Antibody edits against an SseB N-terminal domain

The site posed a mixed chemical problem. Spread over helices, strands and loops, it set charged side chains, amides and exposed backbone beside nonpolar patches, so a binder had to cover greasy surface while compensating polar groups for the water they lost. The target was an SseB protein N-terminal domain-containing protein from Eubacteriales, and the binder was an antibody Fv. All structures and binding effects here were computed, not measured.

Target sequence: MNDHTHTDKTLQGNNKIESAIAALQQEPSQEMLAHVLTVIRRRMNEHGELIIAVDPSSAASGLQIQAIQTDDGRKWWAAFTSFDEELKGSGSVMSTFLTDMKQLFNSAITADNIQGIIINPWNRTIMLDKVLLRIILG

Starting design: VH: QITLKESGPTLVKPTQTLTLTCTFSGFSRSTKFVADSWIRQPPGKALEWLASINSLGIMLYNPSLKSRLTVTKDTSKNQVVLTMTNMDPVDTATYYCARVVDGIIEYWGQGTLVTVSS VL: DIQMTQSPSSLSTSVGDRVTITCRASQDIRNYLAWYQQKPGKAPKLLIYDAKSLQSGVASRFSGSGSGTDFTFTISSLQPEDVATYFCQQDLTMLWTFGQGTKLEIK

In silico complex, binder last:
């Protein structure tokens, strides 16, 4: 049973990530990007989680994290700071899971067919390629 | 102030592929997250969202039409292009492009009527 | 998909009258609702976003209220230039859906 109104303690601090991304969106700069990465690292070190979605119709292939293709043909895993962010692009039935940020980031670095992770693809968006993920991981 | 203008054919035959181009002119605020969308309105009916593409190249499609739609952008030409395959008379509509700024549809094109008939 | 139902479908009233139009969502959309004005042959014009926030440059006689599933759009004193079709839009998701509209006319 998924309760999209439930406030999970591992998600509660993610509003800081959303606020940092919003500030970057308003005034893009290297300094604001560095701030977003710092906020994400802090959440990760606090054992923060992100929401991932999987298409249950792909069960034969194992767990398939929702991927998004950008207009340059590259693929990215999608992750969400809140259920509100996941809902923004929800046009089909997807199974959602909470996943540890550090585990997700390490998995993305080793995955061959993706460029990285897009956090919040529909609103408070940041694209974390593998270089940025390594920076976050330290 | 930016201006959006749709261009493309106004008459297509059933089964043909429609290609529409939205051209942006004027100054835009490059410091804000933006997305560009295609929305259509059949005569006398409600607006229907088709597809969007944002400044990062992330695309979103209306699930009921996804197999027929492609949205692309060419930032060097300030253009967003919609392709819709296998046109049918029920697709007759005015097609708008629109720009979303700060989560709201702030700018609309003038619209172009596309008629699909044999 | 989130269905948006407007009432009434048409309305005829006099200059100076208070106009009320309602919009109902098929599920809870919190405050993520916009109102638009559309004149014949023209693109829609955004009047209200987030259920009750007035867009810049829009006259103060226009207002919105409500949350959840039931929303109301009000013109406090109808003016001749307000003759148009008005419709709502849910913005809970990027998969926008729109009301069918209310045609407003002057008696």
């Amino acid at each position: 049973m998924n309760d999209h109104t439930h406030t999970d303690k591992t998600l509660q601090g993610n509003n800081k990530i959303e606020s940092a991304i919003a500030a970057l969106q308003q005034e893009p700069s290297q300094e604001m990007l560095a701030h977003v990465l710092t906020v994400i690292r802090r959440r990760m070190n606090e054992h923060g989680e992100l929401i991932i979605a999987v298409d249950p119709s792909s069960a034969a292939s194992g767990l398939q994290i929702q991927a998004i293709q950008t207009d340059d043909g590259r693929k990215w895993w999608a992750a969400f700071t809140s259920f509100d962010e996941e809902l923004k692009g929800s046009g089909s039935v997807m199974s959602t899971f909470l996943t540890d940020m550090k585990q997700l980031f390490n998995s993305a670095i080793t995955a061959d067919n993706i460029q990285g992770i897009i956090i919040n693809p529909w609103n408070r968006t940041i694209m974390l390629d593998k270089v940025l993920l390594r920076i976050i991981l330290g | 102030q930016i201006t959006l203008k749709e261009s493309g054919p106004t008459l297509v035959k059933p089964t043909q592929t429609l290609t529409l181009t939205c051209t942006f002119s004027g100054f835009s605020r490059s410091t804000k997250f933006v997305a560009d969308s295609w929305i259509r309105q059949p005569p006398g009916k409600a607006l229907e969202w088709l597809a969007s593409i944002n400044s990062l190249g992330i695309m979103l499609y209306n699930p009921s039409l996804k197999s027929r739609l492609t949205v692309t952008k060419d930032t060097s030409k300030n253009q967003v292009v919609l392709t819709m395959t296998n046109m049918d008379p029920v697709d007759t509509a005015t097609y708008y492009c629109a720009r979303v700024v700060d989560g709201i549809i702030e700018y609309w094109g003038q619209g172009t009527l596309v008629t699909v008939s044999s | 998909d989130i269905q948006m139902t407007q009432s009434p479908s048409s309305l005829s009233t006099s200059v100076g009258d208070r106009v009320t139009i309602t919009c109902r969502a098929s599920q809870d959309i919190r405050n993520y609702l916009a109102w638009y004005q559309q004149k014949p042959g023209k693109a829609p014009k955004l009047l209200i976003y987030d259920a009750k926030s007035l867009q810049s440059g829009v006259a103060s006689r226009f207002s919105g209220s409500g949350s959840g599933t039931d929303f109301t759009f009000t013109i406090s004193s109808l003016q001749p230039e307000d003759v148009a079709t008005y419709f709502c839009q849910q913005d809970l998701t990027m998969l926008w859906t729109f009301g069918q509209g209310t045609k407003l006319e002057i008696k």

Numbering ran sequentially along each chain, without an antibody scheme. Binder residues are marked heavy or light, and all others belong to the target. Each step was made on, and compared with, the best design so far, called the reference.

Step 1 assessed heavy K32G + heavy F33Y in CDR-H1; the variant was predicted to bind far more strongly than the starting design. The lysine had only grazed Q25 and Q26, whereas glycine formed a backbone-to-backbone hydrogen bond with Q25. The phenylalanine had rested on Q25, while tyrosine lay against W122 and N123 and hydrogen-bonded to the P121 backbone. Heavy T31 also gained contact with Q26. Neither edit could be credited alone, and both entered the reference.

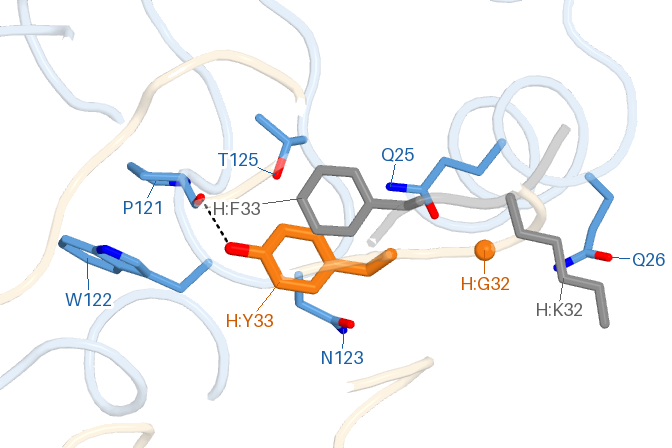
Heavy K32G + heavy F33Y, with old side chains in gray, new ones in orange, and target residues including Q25, P121, W122 and N123 in blue. Each close-up shows one of several predicted models, with close polar atoms joined by dashes; the discussion ignores those that don't recur across predictions.

Step 2, heavy G57D + light L92F, was one to drop, with far worse predicted binding. In the reference, heavy G57 in CDR-H2 shared a backbone hydrogen bond with D71, and light L92 in CDR-L3 leaned on L87. The variant could not be placed reliably on the target. A carboxylate beside D71 might have been repelled, but no dependable contacts were available to check that.

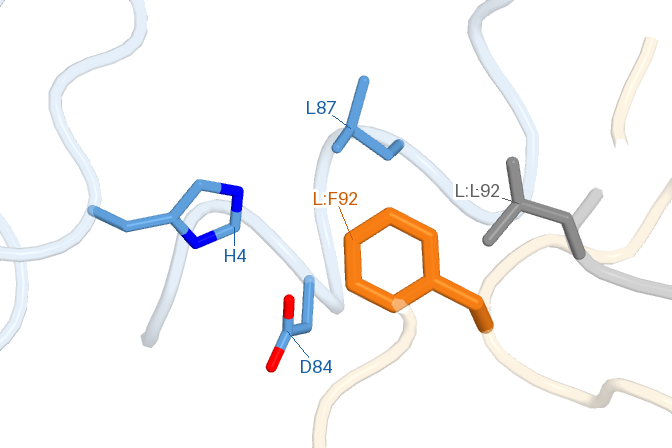
Light L92F with target H4, D84 and L87.

With heavy T31R in step 3, binding was expected to be better. Threonine had simply rested against Q26. Arginine kept that contact, added hydrogen bonds with Q26 and formed a salt bridge with E27, although heavy N54 lost its bond to the P121 backbone. A long, positive side chain appeared to suit this acidic spot, and the edit was carried forward.

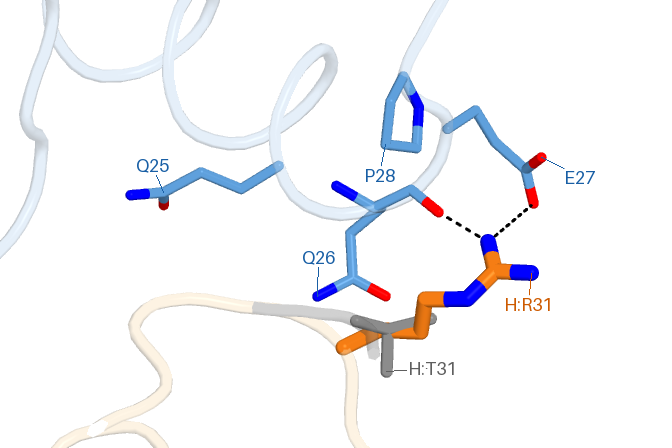
Heavy T31R with target Q25, Q26 and E27.

Step 4, heavy Y33S + light R30V, amounted to a large downgrade in modelled binding. Serine touched N123 and bonded to its backbone, but gave up the tyrosine's contacts with P121, W122 and T125. Valine in CDR-L1 lost the salt bridge to D84 and found no lasting partner. Either the missing ring or the missing charge could have been responsible, and neither edit was kept.

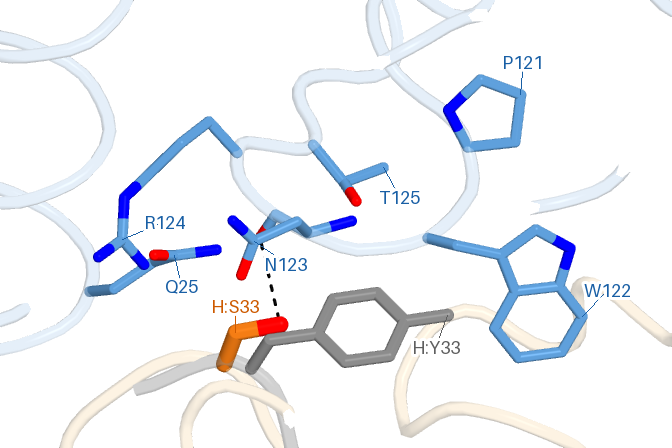
Heavy Y33S with target P121, W122, N123 and T125.

For heavy R31I + heavy D102E in step 5, predicted binding deteriorated sharply. Isoleucine touched Q26 without the arginine's hydrogen bonds or its bridge to E27. In CDR-H3, aspartate had formed a salt bridge with R124, but the longer glutamate only brushed R124 and Q26. The binder shifted, and heavy Y33 lost P121, W122 and N123. The cost could not be divided between the edits, and both were discarded.

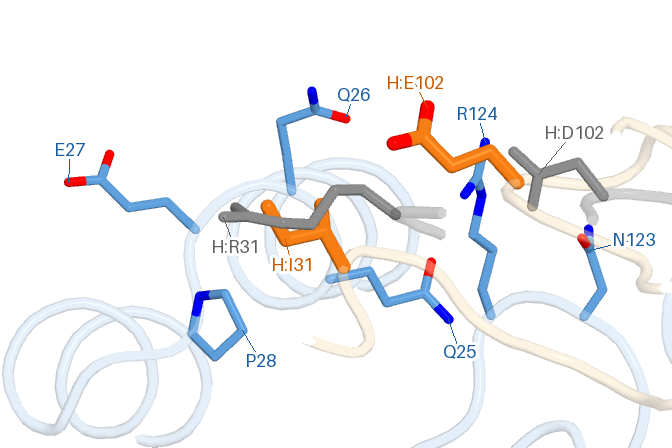
Heavy R31I + heavy D102E with target Q26, E27 and R124.

Step 6 assessed heavy R31L alone; the variant was predicted to bind far less strongly than the reference, which stood. Leucine still lay against Q26 but had no charge to pair with E27, and heavy Y33 again lost P121, W122 and N123. Nonpolar contact seemed a poor substitute for the arginine's polar interactions.

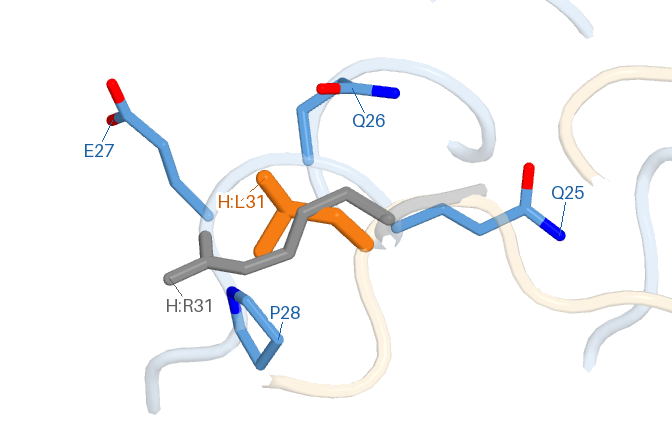
Heavy R31L with target Q25, Q26 and E27.

Step 7, heavy G32H, was a discard, binding far worse in the model. Glycine only skimmed Q25 and Q26 in this reference, while histidine pressed against both and hydrogen-bonded to their backbones. Heavy R31, however, no longer rested on Q26. The ring may have made its contacts at its neighbor's expense.

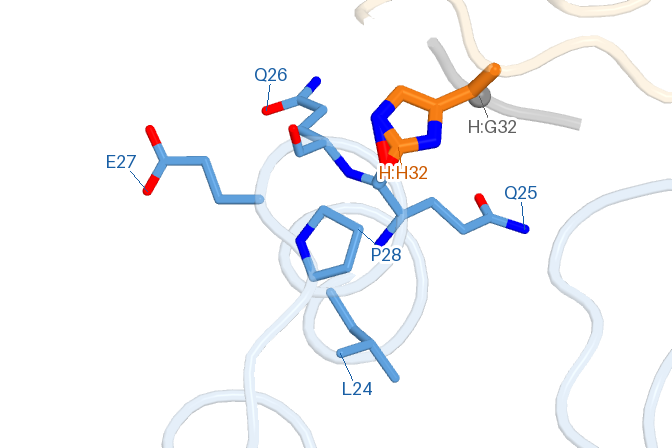
Heavy G32H with target Q25, Q26 and E27.

With heavy G57N in step 8, binding was expected to be poorer, so glycine stayed. Asparagine preserved the backbone bond with D71 and added packing there, so the contacts did not explain the loss. The loop may have favored a backbone shape that glycine adopts more easily.

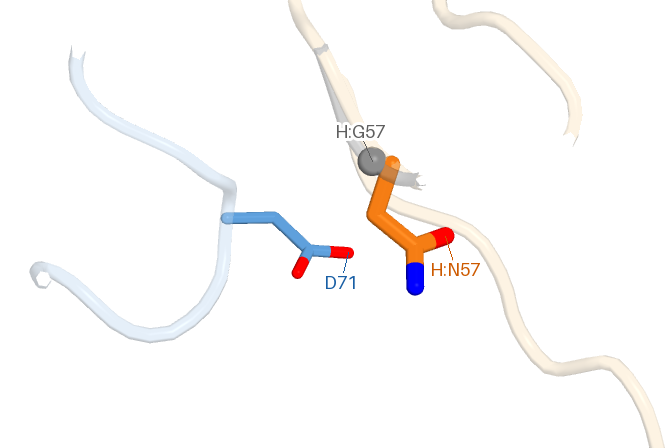
Heavy G57N with target D71.

Step 9, light T93H in CDR-L3, counted as a downgrade in predicted binding and was set aside. Threonine had nestled against L87 and K88. Histidine retained only K88, and light L95 lost contact with G89, suggesting that the larger ring seated the loop less well along this helix.

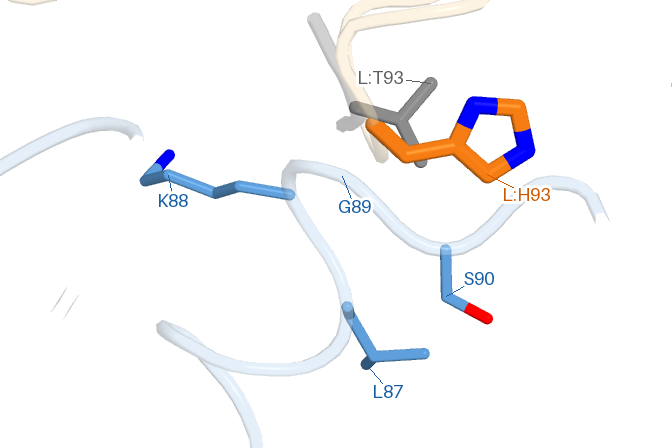
Light T93H with target L87, K88 and G89.

For light L92D + light M94W in step 10, computed binding deteriorated greatly, and the reference held. The leucine had covered L87, and the methionine's backbone had bonded to that of K88. No trustworthy arrangement of the complex emerged, so a charge against nonpolar L87 and the bulk of tryptophan remained only possible causes.

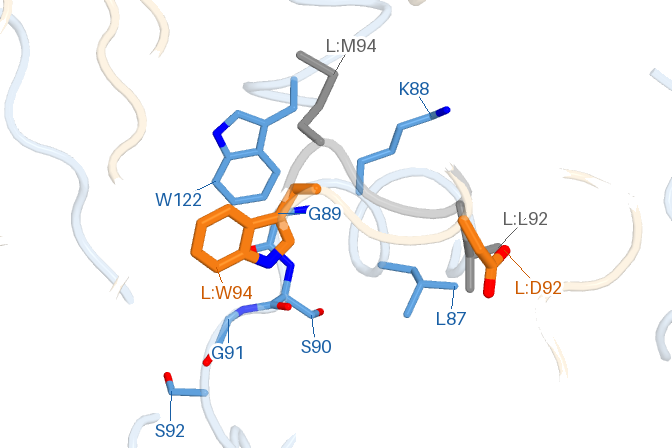
Light L92D + light M94W, laid onto the earlier design's pose, with target L87, K88 and W122.

Step 11 assessed light M94Y; the variant was predicted to bind much less strongly and was dropped. Tyrosine kept the backbone bond with K88, lay against W122 and bonded to the W122 backbone, but light L95 came away from G89. As in step 9, a ring may have unseated CDR-L3, though that one lost contact hardly explained so large a decline.

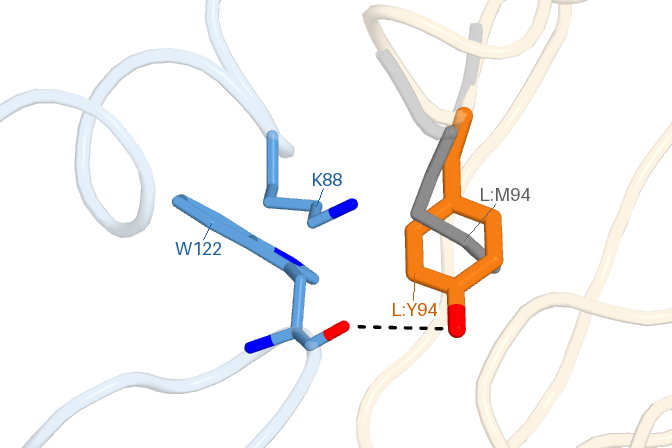
Light M94Y with target K88 and W122.

Step 12, heavy R31Q + heavy D102Y, was one to leave behind, with far worse modelled binding. Glutamine only grazed Q25, and tyrosine scarcely reached Q26. The salt bridges to E27 and R124 both disappeared, which probably outweighed new contacts from heavy I58 to I68 and W122.

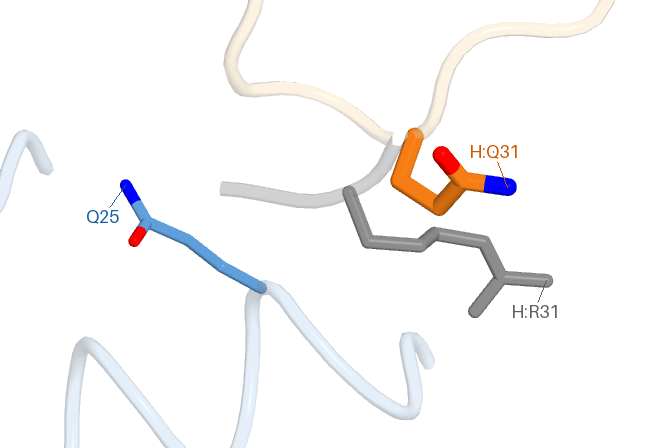
Heavy R31Q with target Q25, the old binder laid onto the new pose.

With heavy R31P in step 13, binding was expected to be much poorer, and arginine stayed. Proline touched Q26, but it has neither a charge nor a backbone NH, and the arginine's hydrogen bonds and salt bridge were gone. Heavy Y33 also lost P121, W122 and N123, suggesting that the disturbance spread along the loop.

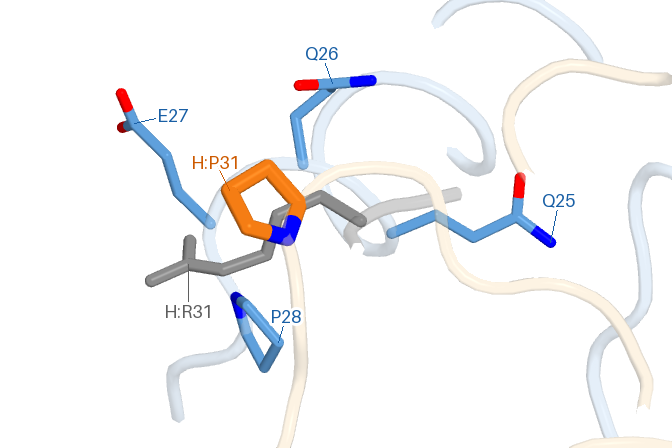
Heavy R31P with target Q25, Q26 and E27.

Step 14, heavy R31K, read as a roughly neutral edit for predicted binding, leaving the reference unchanged. Lysine lacked the hydrogen bonds with Q26 but still rested on it and paired with E27. Since every uncharged residue tried here had belonged to a poorer design, positive charge looked more important than those hydrogen bonds.

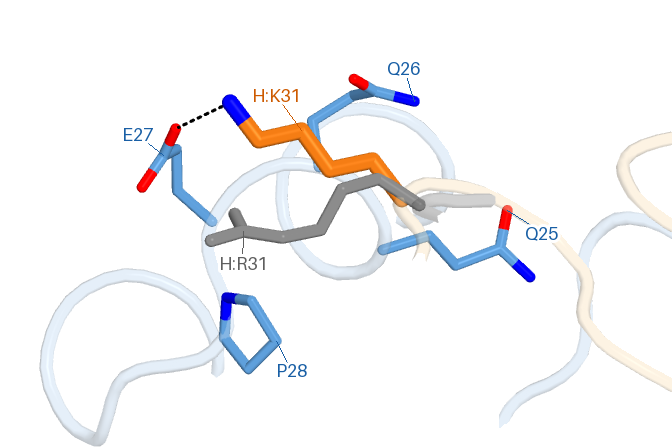
Heavy R31K with target Q25, Q26 and E27.

For heavy L56Y in step 15, predicted binding improved. This CDR-H2 leucine had lain across T125 and M127. Tyrosine kept both contacts and added hydrogen bonds to Q25 and the T125 backbone, while the bond to the P121 backbone passed from heavy Y33 to heavy N54. A ring tipped with a hydroxyl seemed well matched to a nonpolar patch with a polar rim, and the edit joined the reference.

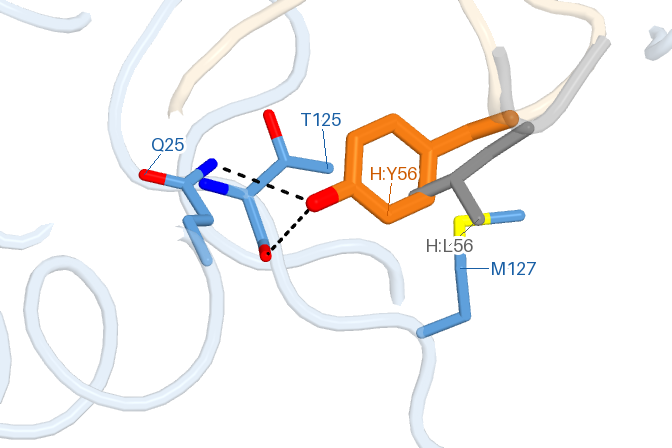
Heavy L56Y with target Q25, T125 and M127.

Step 16 assessed heavy G32S + heavy L60F; the variant was predicted to bind far less strongly and was not kept. Glycine had a backbone bond with Q25 in this reference, whereas serine hardly met that residue. Phenylalanine in CDR-H2 sat on W122, as leucine had. Heavy R31 lost its packing on Q26, heavy Y56 its bond to Q25 and light L95 its contact with G89, but neither edit could be singled out.

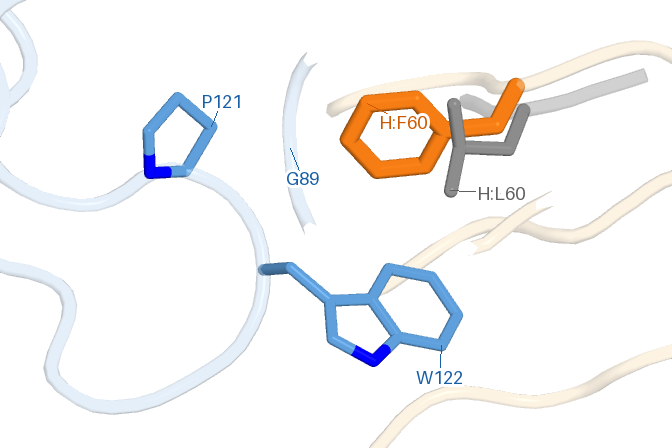
Heavy L60F with target G89, P121 and W122.

Step 17, heavy G32H now alongside heavy Y56, was one to drop, with far worse computed binding. Histidine leaned on Q25 without glycine's backbone bond. Heavy Y33 lost W122 and N123, and heavy Y56 lost its bond to Q25. Taken with the lysine and serine designs, this suggested that a side chain here hindered the loop's close approach.

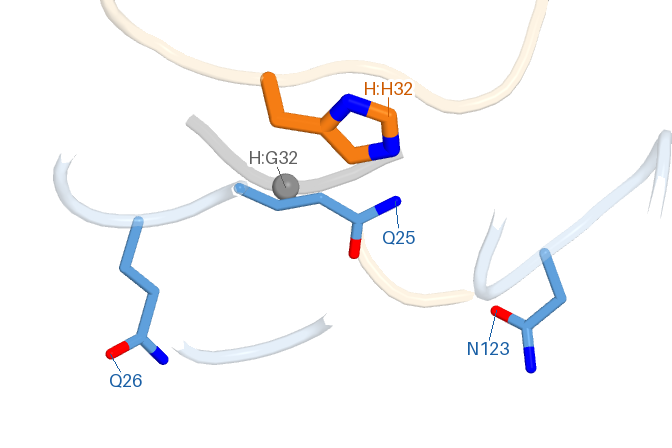
Heavy G32H with target Q25, Q26 and N123.

The best design overall came from step 15 and carried heavy T31R + heavy K32G + heavy F33Y + heavy L56Y. It was predicted to bind far better than the start, with a confidently modelled interface.

Final design: VH: QITLKESGPTLVKPTQTLTLTCTFSGFSRSRGYVADSWIRQPPGKALEWLASINSYGIMLYNPSLKSRLTVTKDTSKNQVVLTMTNMDPVDTATYYCARVVDGIIEYWGQGTLVTVSS VL: DIQMTQSPSSLSTSVGDRVTITCRASQDIRNYLAWYQQKPGKAPKLLIYDAKSLQSGVASRFSGSGSGTDFTFTISSLQPEDVATYFCQQDLTMLWTFGQGTKLEIK

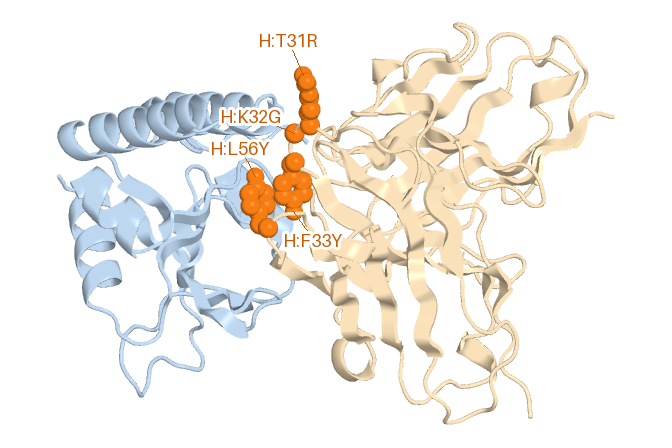
The whole final complex, with the target in pale blue, the binder in pale orange and side chains that differ from the start as orange spheres.

In CDR-H1, the predictions favored arginine or lysine at heavy 31 near Q26 and E27, although the final model showed only the packing on Q26. They favored glycine at heavy 32 against the Q25 backbone and, from paired edits only, tyrosine at heavy 33 over W122 and N123. In CDR-H2 they preferred tyrosine at heavy 56, for both packing and hydrogen bonds, and glycine at heavy 57 beside D71. Heavy I53, I58, M59 and L60 supplied the surrounding nonpolar contact.

The best design also kept salt bridges from heavy D102 to R124 and from light R30 to D3 and D84, though neither position was edited alone. Light L92, T93, M94 and L95 followed the helix from L87 to G89 without aromatic side chains. The predictions argued against removing the charge at heavy 31, adding a side chain at either glycine, or placing rings at light 93 or 94, even where such edits made new contacts.